Substitutions in a minibinder against 5-hydroxyisourate hydrolase

A lone arginine stands out among the leucines, histidines and tyrosines of the binding site on the target, 5-hydroxyisourate hydrolase from Bacillaceae. The site is built from strands and loops, and a 67-residue minibinder meets it with two helices and a loop. Every structure and binding outcome here is predicted rather than measured.

Target sequence: MPALTTHILDLTHGQPAAGVAVEVFFFGSGAEKKKITQSVTNADGRVSEPLVSADEFKAGEYELLYHIGTYFGQKEMNSEGPPFLNRVSVRVSLSEAEAHYHIPLLISPWGYQVYRGS

Starting binder, the first running best: SDRFVRGVVGLAKNQRMIRTLLAFHLEEFEEGHQARELLRQIIEALYPRADEETREVLREAMRRVNQ

Modelled complex:
Amino acid sequence: MPALTTHILDLTHGQPAAGVAVEVFFFGSGAEKKKITQSVTNADGRVSEPLVSADEFKAGEYELLYHIGTYFGQKEMNSEGPPFLNRVSVRVSLSEAEAHYHIPLLISPWGYQVYRGS
Amino acid sequence: SDRFVRGVVGLAKNQRMIRTLLAFHLEEFEEGHQARELLRQIIEALYPRADEETREVLREAMRRVNQ
Repeated sequence: MPALTTHILDLTHGQPAAGVAVEVFFFGSGAEKKKITQSVTNADGRVSEPLVSADEFKAGEYELLYHIGTYFGQKEMNSEGPPFLNRVSVRVSLSEAEAHYHIPLLISPWGYQVYRGS
Repeated sequence: SDRFVRGVVGLAKNQRMIRTLLAFHLEEFEEGHQARELLRQIIEALYPRADEETREVLREAMRRVNQ
């Protein structure tokens, strides 16, 4: 029963990225996408419920949209002008063959790294 | 692989970030969200950049990974 989870680390502040808004979209057979989940990371930089639960899972393409510019803005970063990285978009293909999908995200105001966990 | 690991560790700009990056990946590993070999590769890539205090932390993490 696949599920989609995420965990965000704020490298700049050396802490979990709490309070990051995450939107998830599903792409049907066409190019149209539909928002299926909206969540906010908890104190541990995780989502309390899977972004996609096993009951709602469909094999296909998903987009995770992370609002990191808003997050860093709330941290009162001493920077001039709008955030360089405002939103990070990660488009993934999920299949029924996997037990679950976990997406670690490492962020700073100027760079990020995203990958699949085990 | 090697290019991916270098990208991940390249985000760490100082000793504090190195230790933070290590702690995050060790937590992911212990929770079953990270492959042992990937964590080992991250530790190895961080080691040359680490000061002695941080190297001791990295050596302890490597011992835990190799158990």

1. F24T+H33S. Binder F24, in helix 2, rests on target H7, L9, P104 and L106. Binder H33, in the following loop, lies against target H102 and pairs backbone to backbone with S118. The mutant's predicted affinity comes out far behind the running best, and no reliable bound structure emerges. Trading two rings for small polar side chains probably gives up too much packing.

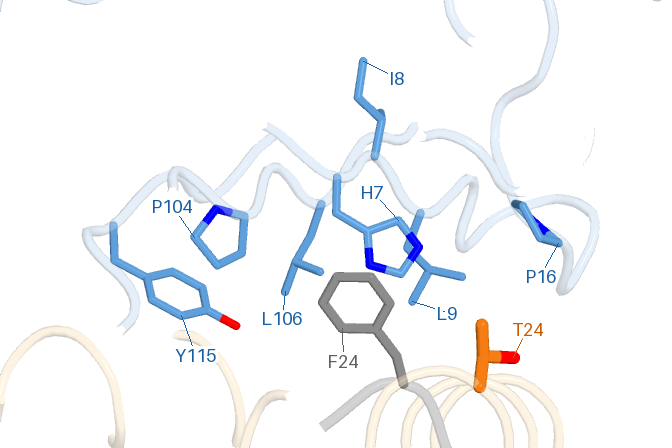
F24T, overlaid on the earlier design's pose near target H7, L9, P104 and L106, with the old side chain gray, the new one orange and target residues blue. Throughout, dashed lines are the polar contacts of just the one model drawn; the text counts only contacts that most of the models share.

2. V8L+E28R. Binder V8, in helix 1, touches target Q113. Binder E28, in helix 2, hydrogen-bonds to target H7 and H102 and forms a salt bridge with the site's arginine, R46. The pair leaves the binder's predicted hold far looser, with no dependable placement on the target. Putting a positive charge beside R46 is a likely cause, although V8L changes along with it.

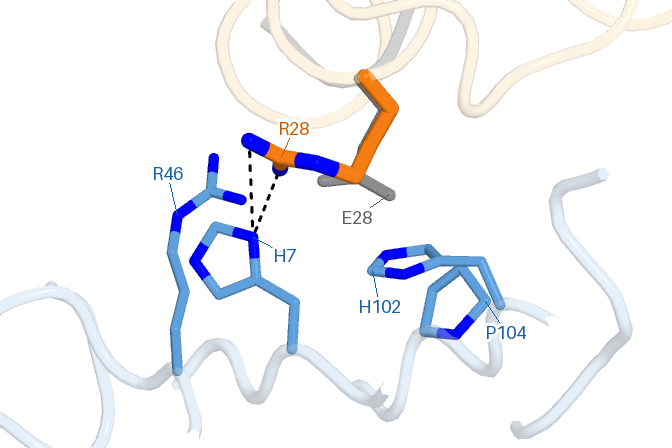
E28R with target H7, R46, H102 and P104.

3. F24W+E31K. Binder F24 covers the patch around target L9 and P104, while binder E31, at the end of helix 2, pairs with target R46. Predicted binding is impaired, and the mutant's position is uncertain. Tryptophan may be too bulky for the patch, and lysine may turn an attraction to R46 into repulsion.

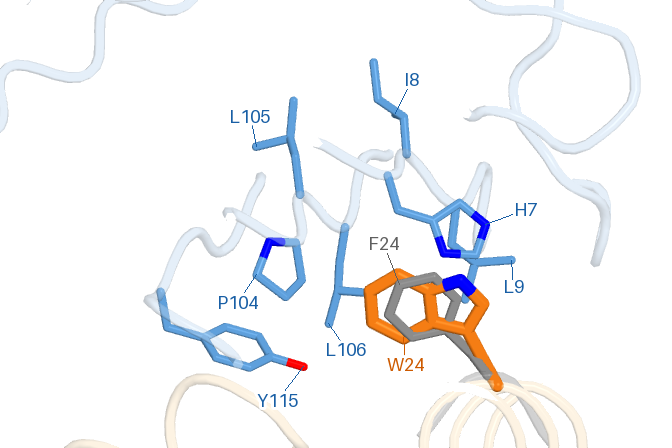
F24W with target H7, L9, P104 and L106.

4. V8L+L11F. Both positions lie in binder helix 1, where V8 meets target Q113 and L11 meets target L106, Y112 and Q113. With these substitutions in place, the binder is predicted to outperform the running best, and both are carried forward. Binder L8 now reaches target L106 and Y115 as well as Q113. Binder F11 keeps the old partners and adds target L11, I107 and G111, though binder H25 loses its packing against target L106. The larger hydrophobic side chains probably fill the space over the strands more completely.

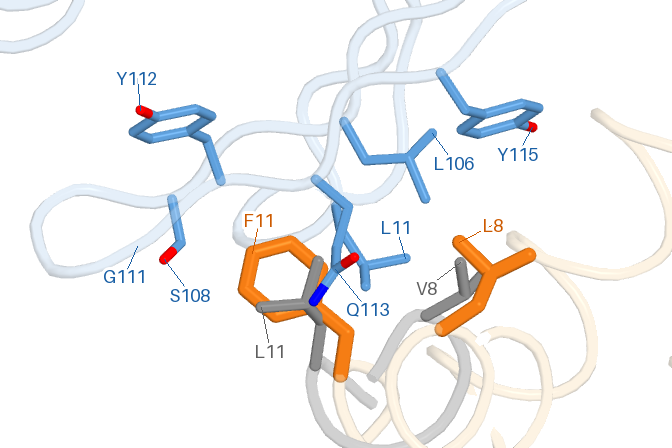
V8L+L11F with target L11, L106, G111, Y112, Q113 and Y115.

5. L8A+A35L. Binder L8 lies across target L106, Q113 and Y115, and the backbone of binder loop residue A35 hydrogen-bonds to target S118. Computed affinity falls far behind the running best, and no convincing complex forms. Alanine plausibly leaves a gap under helix 1, but this mutant cannot separate that from the loop change.

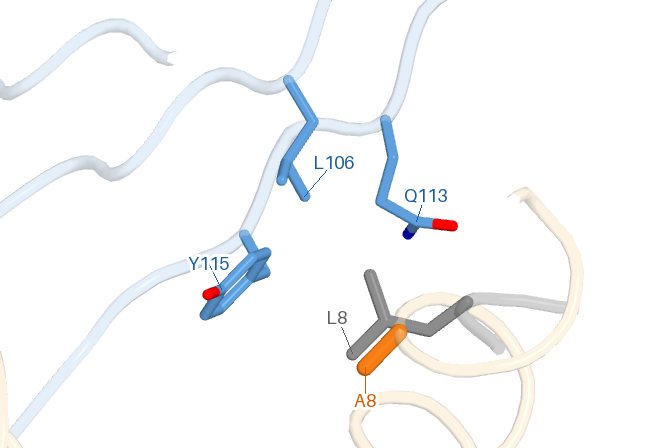
L8A with target L106, Q113 and Y115.

6. A12L+R16Q. Binder A12, in the loop after helix 1, grazes target L11. Binder R16, in helix 2, hydrogen-bonds to the backbone of target T12. These substitutions make the modelled grip much looser. Binder L12 does settle against target L11, but binder Q16 loses the hydrogen bond and only skims target H13. Glutamine may be too short to replace arginine here, and the added packing apparently does not compensate.

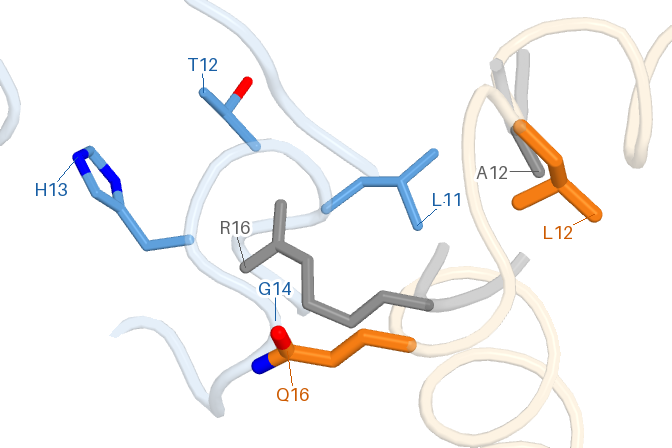
A12L+R16Q with target L11, T12, H13 and G14.

7. A12R+E28T. Binder A12 has only marginal contact with target L11, whereas binder E28 links target H7, H102 and R46. Binding is predicted to be severely impaired, with no trustworthy structure to inspect. Threonine lacks both the reach and the negative charge of glutamate. Together with mutant 2, this suggests that position 28 needs a carboxylate, although neither mutant changes it alone.

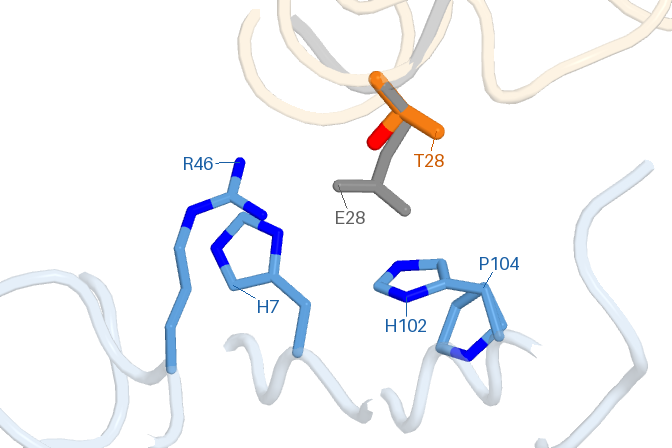
E28T, overlaid on the earlier design's pose, with target H7, R46 and H102.

8. E31I+Q34S. Binder E31 forms a salt bridge with target R46, and binder Q34, in the loop, brushes target Y115 and S118. The mutant is expected to underperform the running best. Binder I31 makes only glancing contact with R46, as does binder S34 with S118. Binder H33 gains a hydrogen bond to R46, which seems a poor exchange for the lost charge pair.

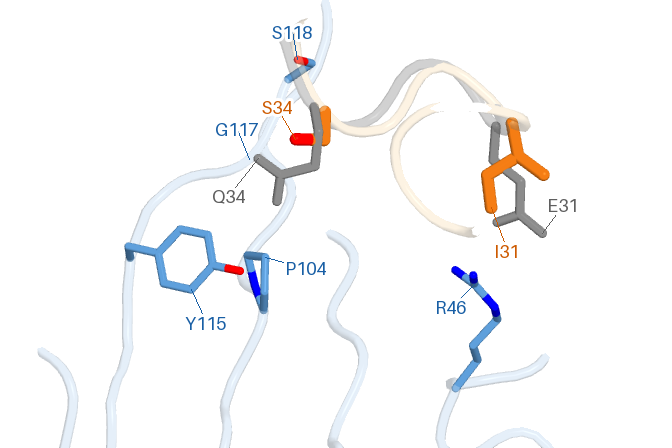
E31I+Q34S with target R46, Y115 and S118.

9. L21F+F24H. In binder helix 2, L21 lightly touches target L11 and L106, one turn from where F24 sits on target H7, L9, P104 and L106. Predicted affinity trails the running best by a wide margin, and the binding geometry is unresolved. Histidine retains a ring but may be too polar for this largely hydrophobic patch. The extra bulk at binder position 21 could also interfere.

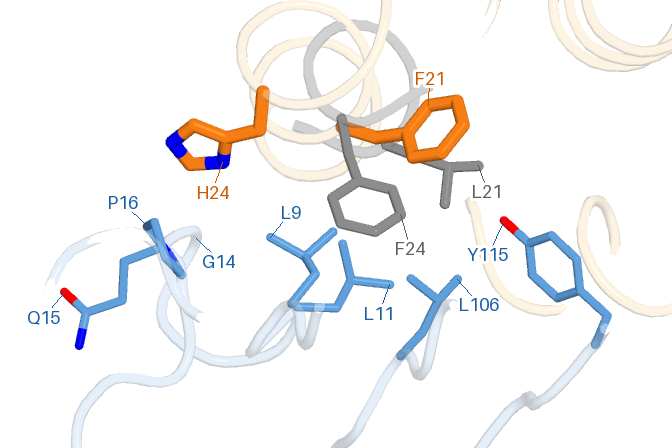
L21F+F24H, overlaid on the earlier design's pose, with target L9, L11 and L106.

10. E27R+A35Y. Binder E27, in helix 2, is another salt-bridge partner of target R46, and binder A35 bonds through its backbone to target S118. The changes loosen the predicted hold. Binder R27 finds a salt bridge with target D44 but sits close to the positive R46. Binder Y35 leans on S118, and binder G32 and H33 gain hydrogen bonds to it. Replacing attraction with repulsion at R46 probably outweighs these gains.

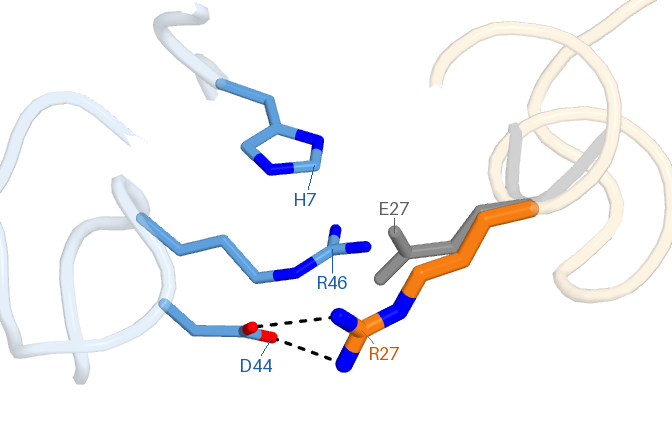
E27R with target H7, D44 and R46.

11. G7K+A35L. Binder G7, in helix 1, scarcely reaches target Q113, and binder A35 has its backbone bond to target S118. Predicted binding is essentially unchanged, so the running best stays. Binder K7 still only grazes Q113, while binder L35 gives up the bond and brushes target G117. That bond appears dispensable, which points toward L8A as the main problem in mutant 5.

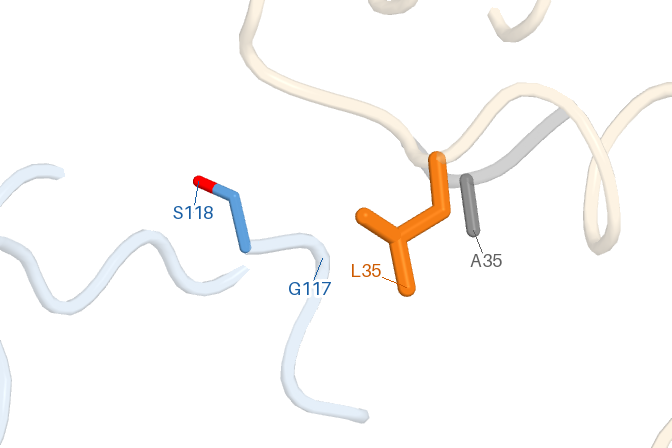
A35L with target G117 and S118.

12. M17E+T20A. In binder helix 2, M17 lies against target L11, and T20 against target L9, L11 and G14. With this pair in place, the binder outperforms the running best in the prediction, and both substitutions are kept. Binder E17 still contacts target L11, while binder A20 retains only G14. The contacts do not explain the gain.

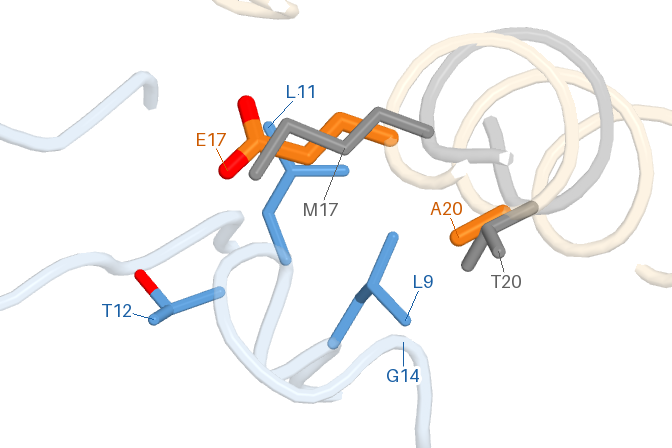
M17E+T20A with target L9, L11, T12 and G14.

13. F24T+H25Y. Binder F24 occupies its patch around target L9 and P104. Its helix neighbor H25 touches target L106 in the running best and hydrogen-bonds to target Y115. Modelled affinity comes out far behind, and the binder cannot be placed with any certainty. As in mutant 1, threonine probably leaves the patch uncovered, and tyrosine may also crowd the space that histidine fits.

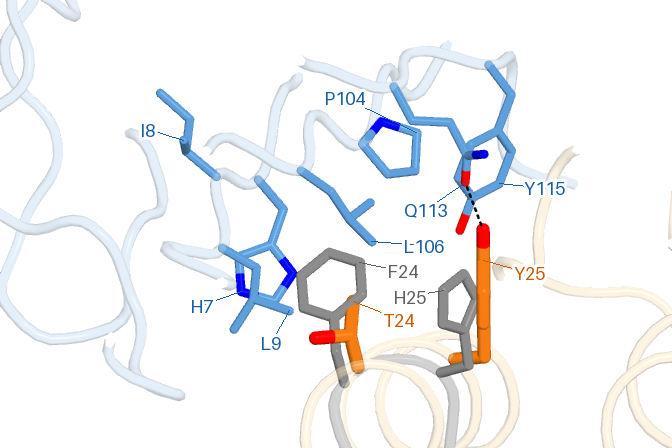
F24T+H25Y with target H7, L9, P104, L106 and Y115.

14. L21E+E27A. Binder L21 sits at the fringe of target L9, L11 and L106, and binder E27 pairs with target R46. The computed hold is looser than that of the running best. Binder E21 presses against L106, binder A27 hardly reaches R46, and the backbone of binder G7 gains a hydrogen bond to target Q113. The cost could come from the missing salt bridge, from a charge placed among leucines, or from both.

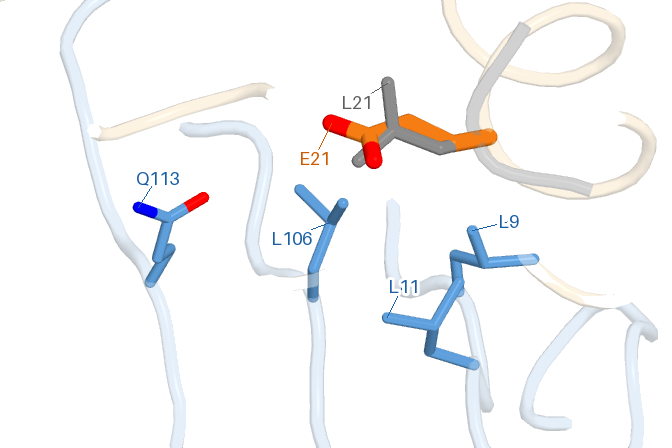
L21E with target L9, L11, L106 and Q113.

15. A20W+F24T. Binder A20 sits against target G14, and binder F24 against target H7, L9, P104 and L106. Predicted binding is greatly impaired, without a credible bound arrangement. Tryptophan may not fit so near the target backbone, but every mutant carrying F24T fares this badly, so the effect of A20W remains unknown.

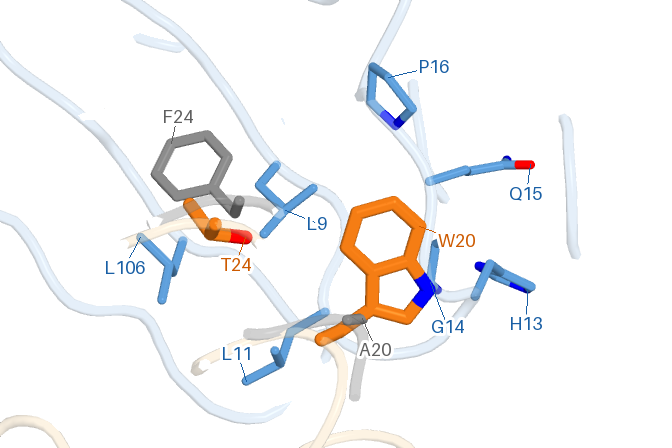
A20W+F24T with target L9, L11, G14 and L106.

16. R16N+F24L. Binder R16 bonds to the backbone of target T12 and lies along H13, while binder F24 spans target H7, L9, P104 and L106. The mutant is predicted to underperform the running best by a large margin. Binder N16 has no persistent target contact, and binder L24 loses P104 while keeping the other partners. A new backbone hydrogen bond from binder G7 to target Q113 does not rescue it. Both replacements seem too short to do the work of the originals.

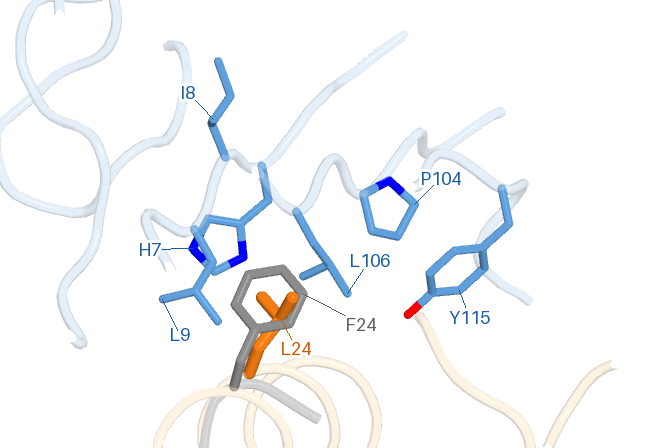
F24L with target H7, L9, P104 and L106.

17. G7R+Q34F. Binder G7 makes faint contact with target Q113, and in the running best binder Q34 hydrogen-bonds to target Y115. Predicted affinity comes out ahead, and both substitutions are kept. Binder R7 lies along Q113 and hydrogen-bonds to it, which lysine does not do in mutant 11. Binder F34 packs against Y115 in place of the hydrogen bond, and binder A35 loses its backbone bond to target S118. The arginine's reach, the aromatic packing or both may account for the gain.

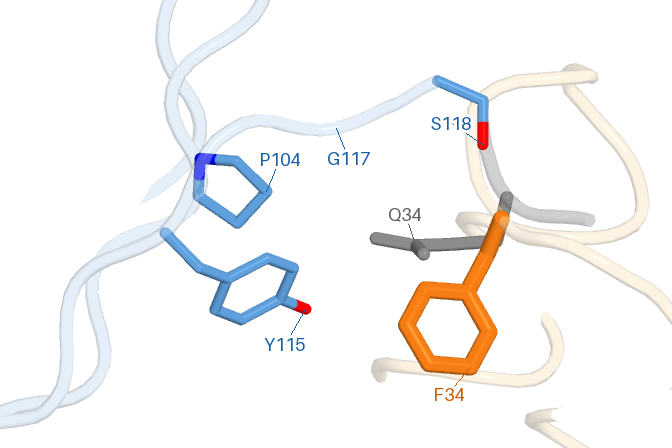
Q34F with target P104, Y115, G117 and S118.

The overall best is mutant 17, which carries G7R+V8L+L11F+M17E+T20A+Q34F. It is predicted to bind far better than the starting design, and its interface is modelled with confidence.

Final binder: SDRFVRRLVGFAKNQREIRALLAFHLEEFEEGHFARELLRQIIEALYPRADEETREVLREAMRRVNQ

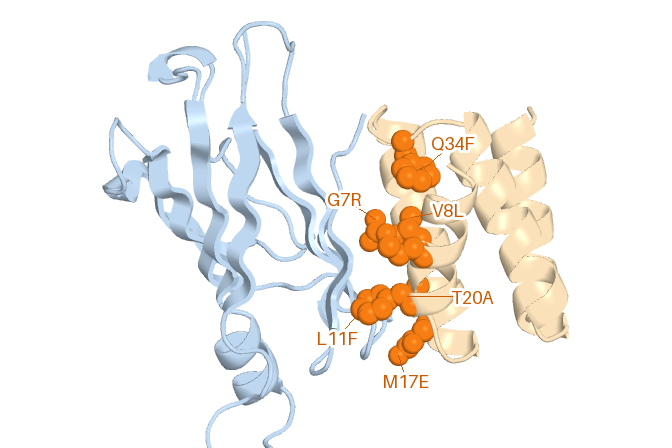
The whole final complex, with the target pale blue, the binder pale orange and the side chains that differ from the start as orange spheres.

Because the substitutions come in pairs, the preference at any one position is an inference. At the center of the interface, the predictions favor phenylalanine at binder position 24, covering target H7, L9, P104 and L106, with binder L21 and H25 alongside on L106. In helix 1 they favor sizeable hydrophobic side chains, leucine at 8 and phenylalanine at 11, over the target strands.

Around this core, the predictions favor glutamates at binder positions 27, 28 and 31 facing target R46, with E28 also bonding to target H7 and H102. Long hydrogen-bond donors suit the edges, where binder R16 reaches the backbone of target T12 and binder R7 reaches target Q113. An aromatic ring at binder position 34 suits target Y115. Binder E17 and A20 are favored as a pair, for no clear structural reason.

The predictions argue against positive or neutral replacements for the binder's glutamates around target R46, and against a smaller, more polar or bulkier residue at binder position 24. Shorter side chains at binder positions 8 and 16 are also best avoided, as, less certainly, is a charge at 21.